# Editing a minibinder against a LIM zinc-binding protein

The target, from a LIM zinc-binding domain-containing protein of Parachela: MSTCAGCQTAIKGSSISAMEQSWHPDCFVCDGCRKSFTEKTFHTRDNKPYCNTCFLSKFAPKCSGCYTPISGSYVTALEGPWHAACFVCTACRKPFENGSFFDVEGKPYCKEDWESIRDQ

The starting binder, 85 residues long: SKKSRKKAKPHILPPGSQFPPEFVAEVILAVAKAAGKEELYDKAKADVGNKALTEDQLIKILQKYFPDLDDDDIDDIIQDLLAAD

Folding the sequences together gives this model.
């Protein structure tokens, strides 16, 4: 018997599966504003769902390069999120070809600058 | 320090984003149309069920049913649907 993660009572009819849990459709709402999810995406924190507005206001993830919020597309590298514009070579500040880079002590380098550092 | 070539992983949406079941269904339909295989929509939708999915989970399921589309094709479709009103 599935138990609703929102109200902790049994689910007998249809359910929504999210965050590895089951939910009554009427209980699957933003934990900040309590509205149903009408947007195309939602966010999660601590096994609770949030609409985009509430998530950004409360929990916006920070770019590993500039430490300001990420509100749209991003890249994952060096175990953290980055604005695409911030994920550039540490030495020359140019974007990486095909997203390929070298990790030198936690900082990204393009092939050319990595080779220059290594050879000196 | 240890050298190694690494590859950054791009994401369409901010960290922690998921798609609610209604949008998942919308994406499946759009991808089925783009692949010219609308007859697979009902089967793919039934396989997913009423489930919210991450971007990676959704792409993996779509590639199972529509293998002629690569990750970039699917990303473009999702991006268009996110931008559409």
């Amino acid at each position: 018997m599935s138990t609703c993660a929102g109200c902790q009572t049994a689910i007998k009819g249809s359910s929504i599966s999210a965050m590895e849990q089951s939910w009554h459709p009427d209980c699957f709402v933003c934990d900040g504003c309590r509205k149903s999810f009408t947007e195309k995406t939602f966010h999660t924190r601590d096994n609770k769902p949030y609409c985009n507005t509430c998530f950004l206001s409360k929990f916006a993830p920070k770019c590993s390069g500039c430490y300001t919020p990420i509100s749209g597309s991003y890249v994952t590298a060096l175990e953290g999120p980055w604005h695409a514009a911030c994920f550039v070579c540490t030495a020359c500040r140019k974007p990486f070809e095909n997203g390929s880079f070298f990790d030198v002590e936690g900082k990204p380098y393009c092939k050319e600058d990595w080779e220059s550092i290594r050879d000196q | 320090s240890k050298k190694s070539r690494k590859k950054a992983k791009p994401h369409i949406l901010p960290p922690g984003s998921q798609f609610p079941p209604e949008f998942v269904a919308e994406v499946i339909l759009a991808v089925a149309k783009a692949a010219g295989k609308e007859e697979l929509y009902d089967k793919a939708k039934a396989d997913v069920g009423n489930k919210a999915l991450t971007e990676d989970q959704l792409i993996k399921i779509l590639q199972k049913y529509f293998p002629d589309l690569d990750d970039d094709d699917i990303d473009d479709i999702i991006q268009d649907l996110l931008a559409a009103d």

The site is elongated. A long loop near the binder's N-terminus runs past target Phe101, Thr76 and Phe42, making backbone hydrogen bonds along the way, while a second loop pairs with target Ser17.

None of these binders has been made or tested, so all structures and binding effects are predictions. Each candidate edits the template, meaning the best binder so far, and only improvements are carried forward.

## Leucine in place of Pro10, tyrosine in place of Pro14

Pro10 grazes target Tyr74 and Val75; Pro14 rests on target His43, Ser71 and Gly72. What is the expected affinity change?

Result: An increase, making this the template. Leu10 meets target Val75, and Tyr14 reaches target Phe55, Pro61 and Pro81. Either may help by burying more nonpolar surface.

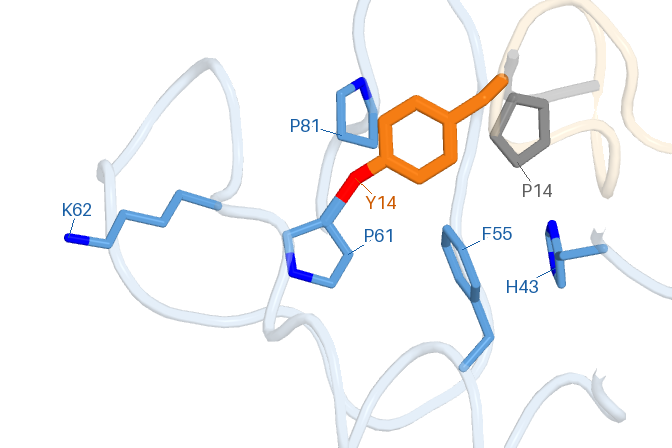
Tyrosine (orange) in place of Pro14 (gray), with target Phe55, Pro61 and Pro81 (blue). Here and below, any dashes link polar atoms that lie close in one sampled model; the description keeps to bonds found in a majority of the models.

## Asparagine in place of Ala8, leucine in place of Pro20

Ala8 touches target Phe87 and Phe101 and hydrogen-bonds to Gly99; Pro20 lies along target Lys40, Thr41 and Phe42. Would you expect these edits to destabilise the complex?

Result: No, it is likely stabilised, and both are kept. Asn8 makes little contact, but Leu20 adds target Phe37 and a backbone bond to Lys40. Leucine has the backbone NH that proline lacks, a plausible contribution.

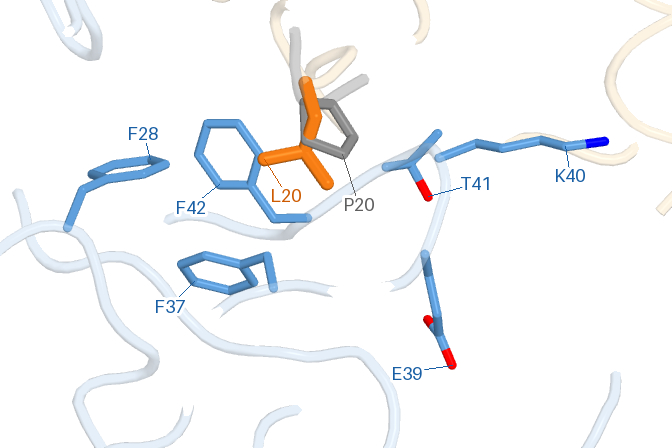
Leucine in place of Pro20, near target Phe37 and Lys40.

## Tyrosine in place of Lys2, valine in place of Ala52

Lys2 has no lasting contact; Ala52 bonds to target Ser17 and nestles against Ala18 and Phe42. How would binding shift?

Result: It would likely weaken. Tyr2 only brushes the target and Val52 keeps alanine's partners, so the contacts leave the loss unexplained.

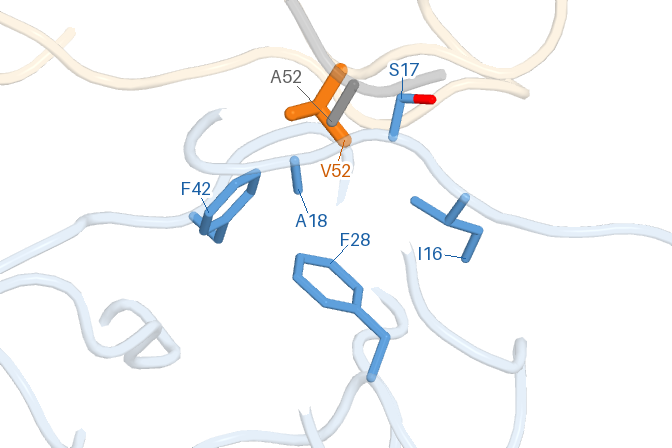
Valine in place of Ala52, near target Ser17, Ala18 and Phe42.

## Lysine in place of Leu20

Leu20 covers target Phe37, Lys40, Thr41 and Phe42. What should happen to affinity?

Result: A predicted decrease. Lys20 hydrogen-bonds to the backbone of target Phe37 and Glu39 but leaves Thr41 and Phe42. Polar bonds seem a poor trade for leucine's nonpolar fit.

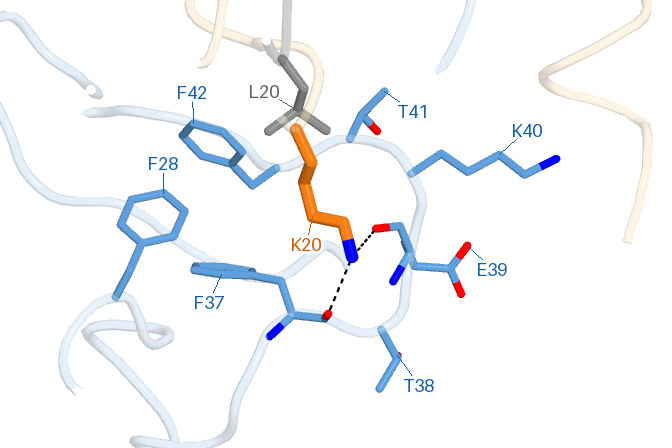
Lysine in place of Leu20, near target Phe37 and Glu39.

## Glycine in place of Asn8

Asn8 skims target Gly99 and Ser100. Would glycine destabilise the complex?

Result: Yes, it likely would, although Gly8 gains a backbone bond to target Gly99. Glycine's flexibility may make the loop costlier to order.

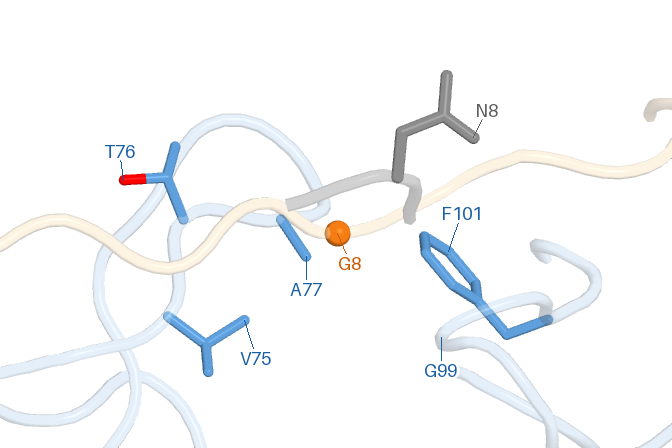
Glycine in place of Asn8, near target Gly99 and Phe101.

## Lysine in place of Arg5, proline in place of Tyr14

Arg5 grazes target Phe101 and Phe102; Tyr14 sits among target His43, Phe55, Pro61, Tyr74 and Pro81. How would binding respond?

Result: It would probably not shift. Lys5 settles on target Phe102, and Pro14 regains its earlier partners. Either tyrosine is dispensable or the new contacts offset its loss.

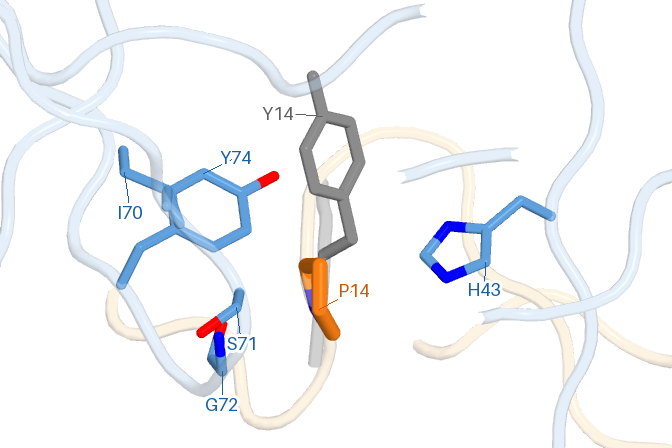
Proline in place of Tyr14, near target His43, Ser71 and Gly72.

## Lysine in place of His11

His11 pairs backbone to backbone with target Thr76. What affinity change is expected?

Result: An increase, and Lys11 joins the template. The same backbone bond persists, so the contacts do not explain the gain.

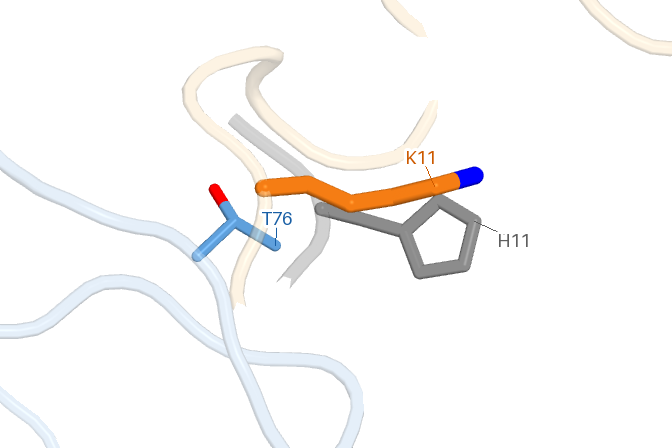
Lysine in place of His11, beside target Thr76.

## Alanine in place of Lys7, methionine in place of Phe19

Lys7 lies against target Ser100 and Phe102, and Phe19 against target Thr41. Would these edits destabilise the complex?

Result: No, stability likely stays the same. Ala7 keeps target Phe102, while Met19 makes only glancing contact. The lost packing may be minor, or balanced by gains elsewhere.

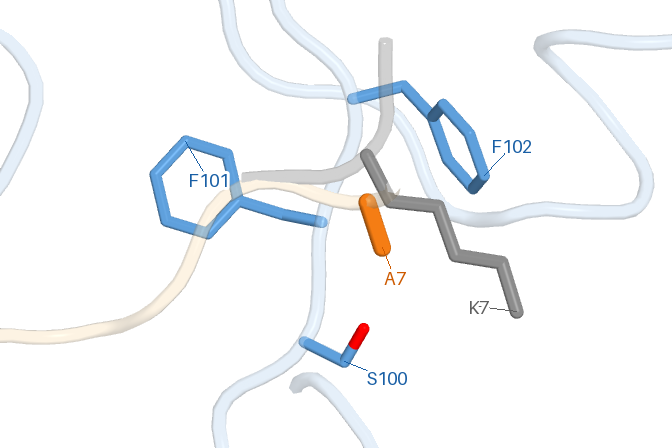
Alanine in place of Lys7, near target Ser100 and Phe102.

## Leucine in place of Lys3, tryptophan in place of Leu10, tyrosine in place of Phe19

Lys3 touches target Arg118, and Phe19 target Thr41. Leu10 sits against target Val75 and Phe87 and bonds to Gly99. How would binding shift?

Result: It would likely weaken greatly. The binder moves, Leu3 makes little contact, and Tyr19 keeps target Thr41. Trp10 trades target Phe87 and Gly99 for Ala84. Its ring may be too bulky, though the edit is not isolated.

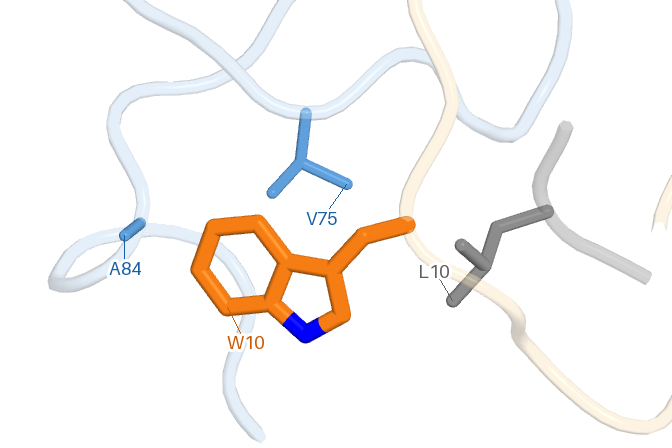
Tryptophan in place of Leu10, near target Val75 and Ala84.

## Alanine in place of Lys7, methionine in place of Leu10, glutamate in place of Gln57

Lys7 contacts target Ser100 and Phe102; Leu10, target Val75, Phe87 and Gly99. Gln57 grazes target Glu20. What is the expected affinity change?

Result: An increase, and all three edits are kept. Ala7 retains target Phe102, Met10 keeps leucine's partners, and Glu57 has no lasting contact. Flexible, unbranched methionine may fit more comfortably, but the credit is uncertain.

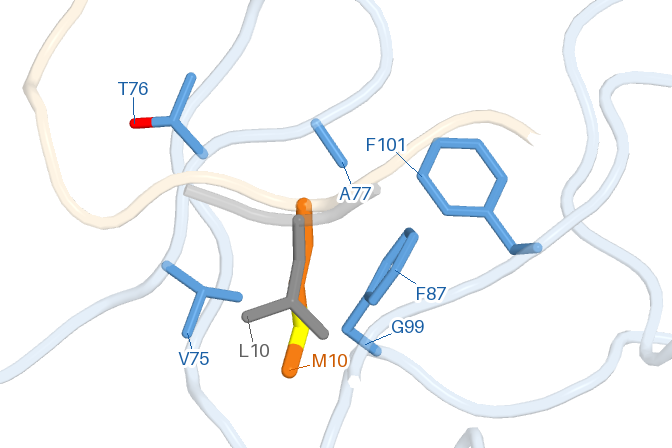
Methionine in place of Leu10, near target Val75 and Phe87.

## Phenylalanine in place of Ile12

Ile12 only brushes target Tyr74. Would a ring here destabilise the complex?

Result: No, stability is likely unchanged. Phe12 merely skims target Val75, suggesting this side chain contributes little.

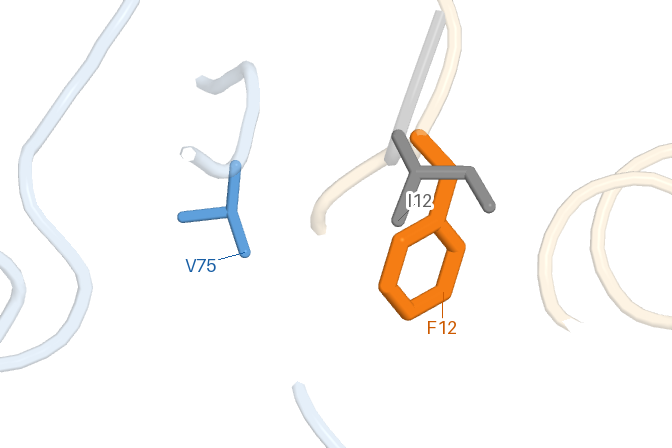
Phenylalanine in place of Ile12, near target Val75.

## Asparagine in place of Asp85

Asp85, the binder's last residue, hardly reaches target Lys40. How would binding respond to losing its charge?

Result: It would probably not shift. Asn85 is just as peripheral, so the charge presumably adds little.

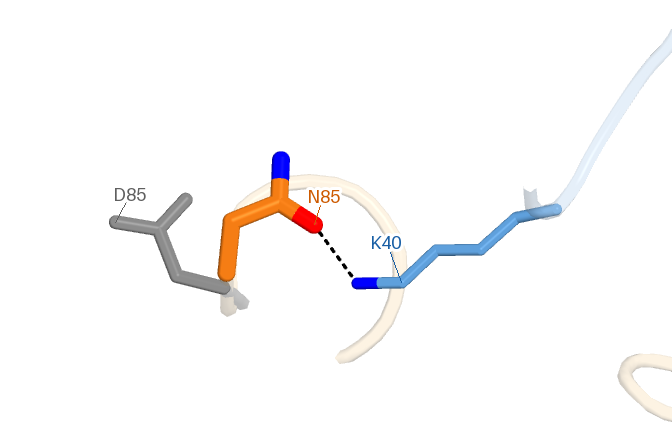
Asparagine in place of Asp85, near target Lys40.

## Alanine in place of Pro15

Pro15 rests on target Thr76. What should happen to affinity?

Result: A large predicted decrease. Ala15 loses contact, and binder Leu13 leaves target Thr41 and switches its backbone bond from target Thr76 to Tyr74. Proline's rigid ring probably keeps this stretch aligned.

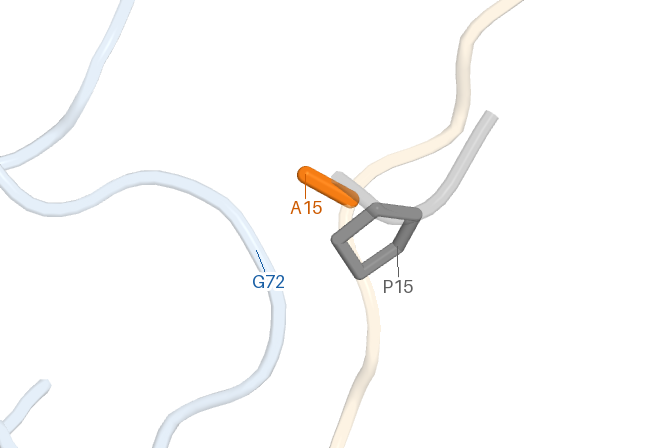
Alanine in place of Pro15, with target Gly72.

## Alanine in place of Asn8, tyrosine in place of Leu20

Asn8 now pairs with target Phe101; Leu20 covers target Phe37 and Glu39 through Phe42. Would these edits destabilise the complex?

Result: Yes, it is likely destabilised. Ala8 preserves asparagine's contacts, whereas Tyr20 leaves target Thr41 and Phe42 for Ile16 and Phe28. The relocated ring is the likelier cause, though unproven.

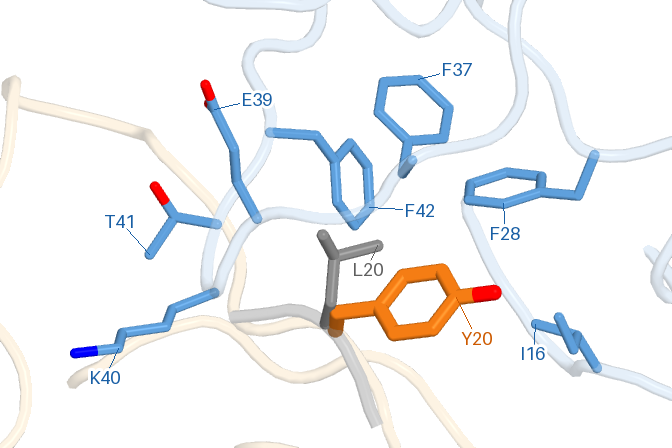
Tyrosine in place of Leu20, near target Ile16, Phe28 and Phe37.

## Leucine in place of Ala52

Ala52 tucks against target Ala18 and Phe42 while bonding to Ser17. How would binding shift?

Result: It would likely weaken sharply. Leu52 adds target Ile16 and Phe28 but loses the backbone bond. Its bulk probably pries the two backbones apart.

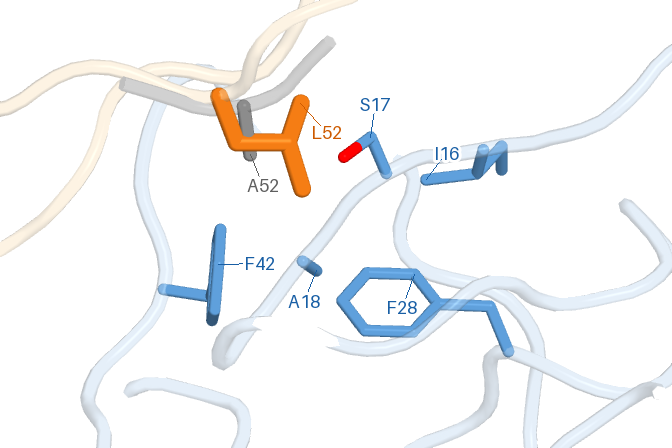
Leucine in place of Ala52, near target Ile16, Ser17 and Phe28.

## Phenylalanine in place of Ile12, methionine in place of Phe19

Ile12 grazes target Tyr74, and Phe19 leans on target Thr41. What affinity change is expected?

Result: None to speak of. Phe12 has no lasting contact and Met19 only light ones, again suggesting tolerant positions.

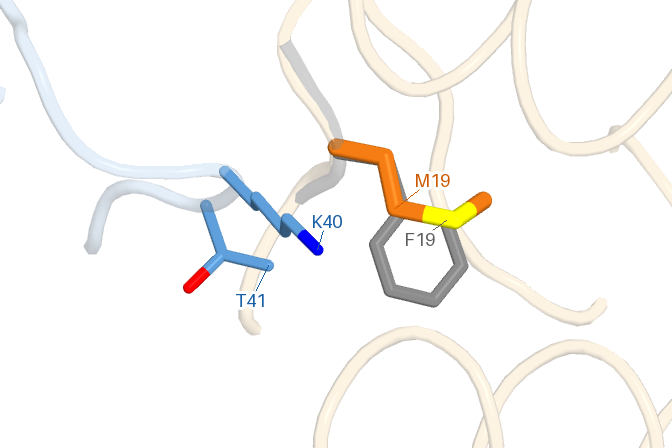
Methionine in place of Phe19, near target Lys40 and Thr41.

## Leucine in place of Met10, methionine in place of Phe19, alanine in place of Lys60

Met10 touches target Val75, Phe87 and Gly99; Phe19 meets target Thr41; Lys60 is off the interface. Would these edits destabilise the complex?

Result: Yes, they likely would. Leu10 keeps methionine's partners, Met19 loosens, and Ala60 stays clear. Since Met19 appears tolerated in other candidates, suspicion falls on the other two edits.

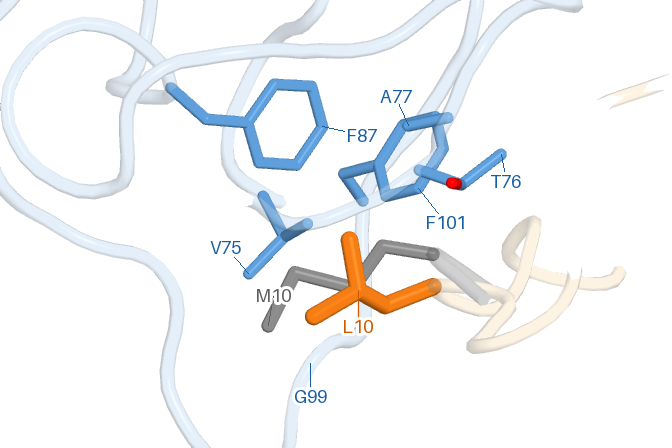
Leucine in place of Met10, near target Val75 and Phe87.

## Leucine in place of Met10, arginine in place of Glu26

Met10 fills that same patch, and Glu26 has no steady target partner. How would binding shift?

Result: It would likely weaken. Leu10 adds target Phe101, but Arg26 brings positive charge close to target Lys40. Repulsion, the loss of methionine, or both could be responsible.

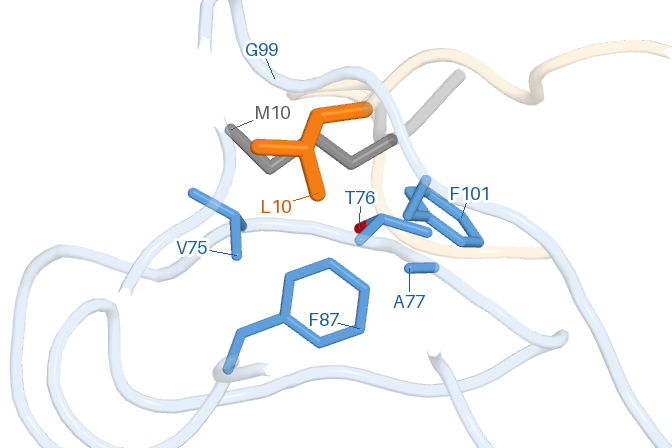
Leucine in place of Met10, near target Phe87 and Phe101.

## Leucine in place of Met10, phenylalanine in place of Ile12, alanine in place of Lys60

Met10 lies against target Val75, Phe87 and Gly99; Ile12 brushes target Tyr74; Lys60 stands apart. What is the expected affinity change?

Result: A decrease. Leu10 keeps the same partners, and neither Phe12 nor Ala60 engages the target. Every candidate restoring Leu10 fares worse, which points to methionine, although none changes it alone.

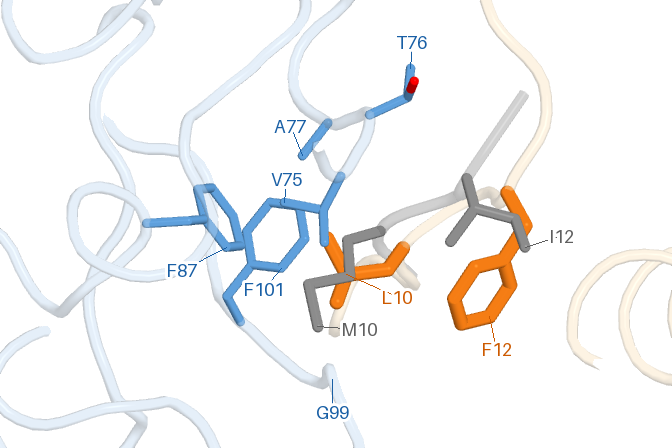
Leucine in place of Met10 and phenylalanine in place of Ile12, with target Val75 and Phe87.

## The final design

The best design overall: SKKSRKANKMKILYPGSQFLPEFVAEVILAVAKAAGKEELYDKAKADVGNKALTEDELIKILQKYFPDLDDDDIDDIIQDLLAAD

It carries Ala7, Asn8, Met10, Lys11, Tyr14, Leu20 and Glu57, and is predicted to bind far better than the start, with a confidently modelled interface.

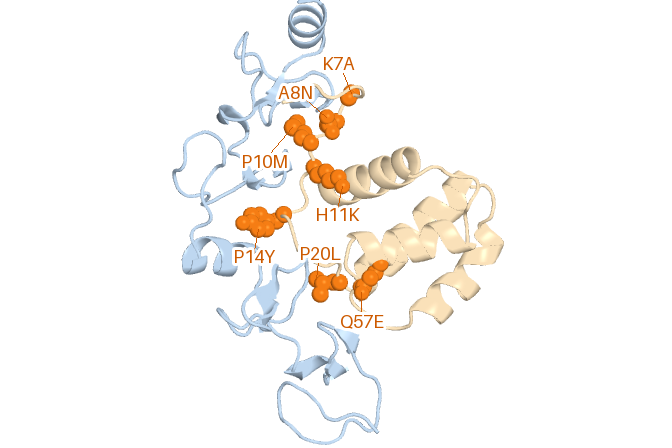
The final complex, with the target pale blue, the binder pale orange and the changed side chains as orange spheres.

## What this target wants

The predictions favor an extended loop with backbone hydrogen bonds to target Asp103, Phe101, Gly99, Thr76, Phe42 and Lys40. Medium-sized nonpolar side chains appear to anchor it: methionine at binder position 10, against target Val75 and Phe87, and leucine at 20, against target Phe37 and Phe42. They also favor rigid proline at 15, small alanine at 52 and, for unclear reasons, lysine at 11. Binder Tyr14 packs broadly but may be replaceable, while positions 12, 19 and 85 look tolerant.

The predictions argue against glycine at 8, alanine at 15, lysine at 20 and extra bulk at 52. Less certainly, they disfavor large aromatic rings at 10 and 20, and added positive charge near target Lys40.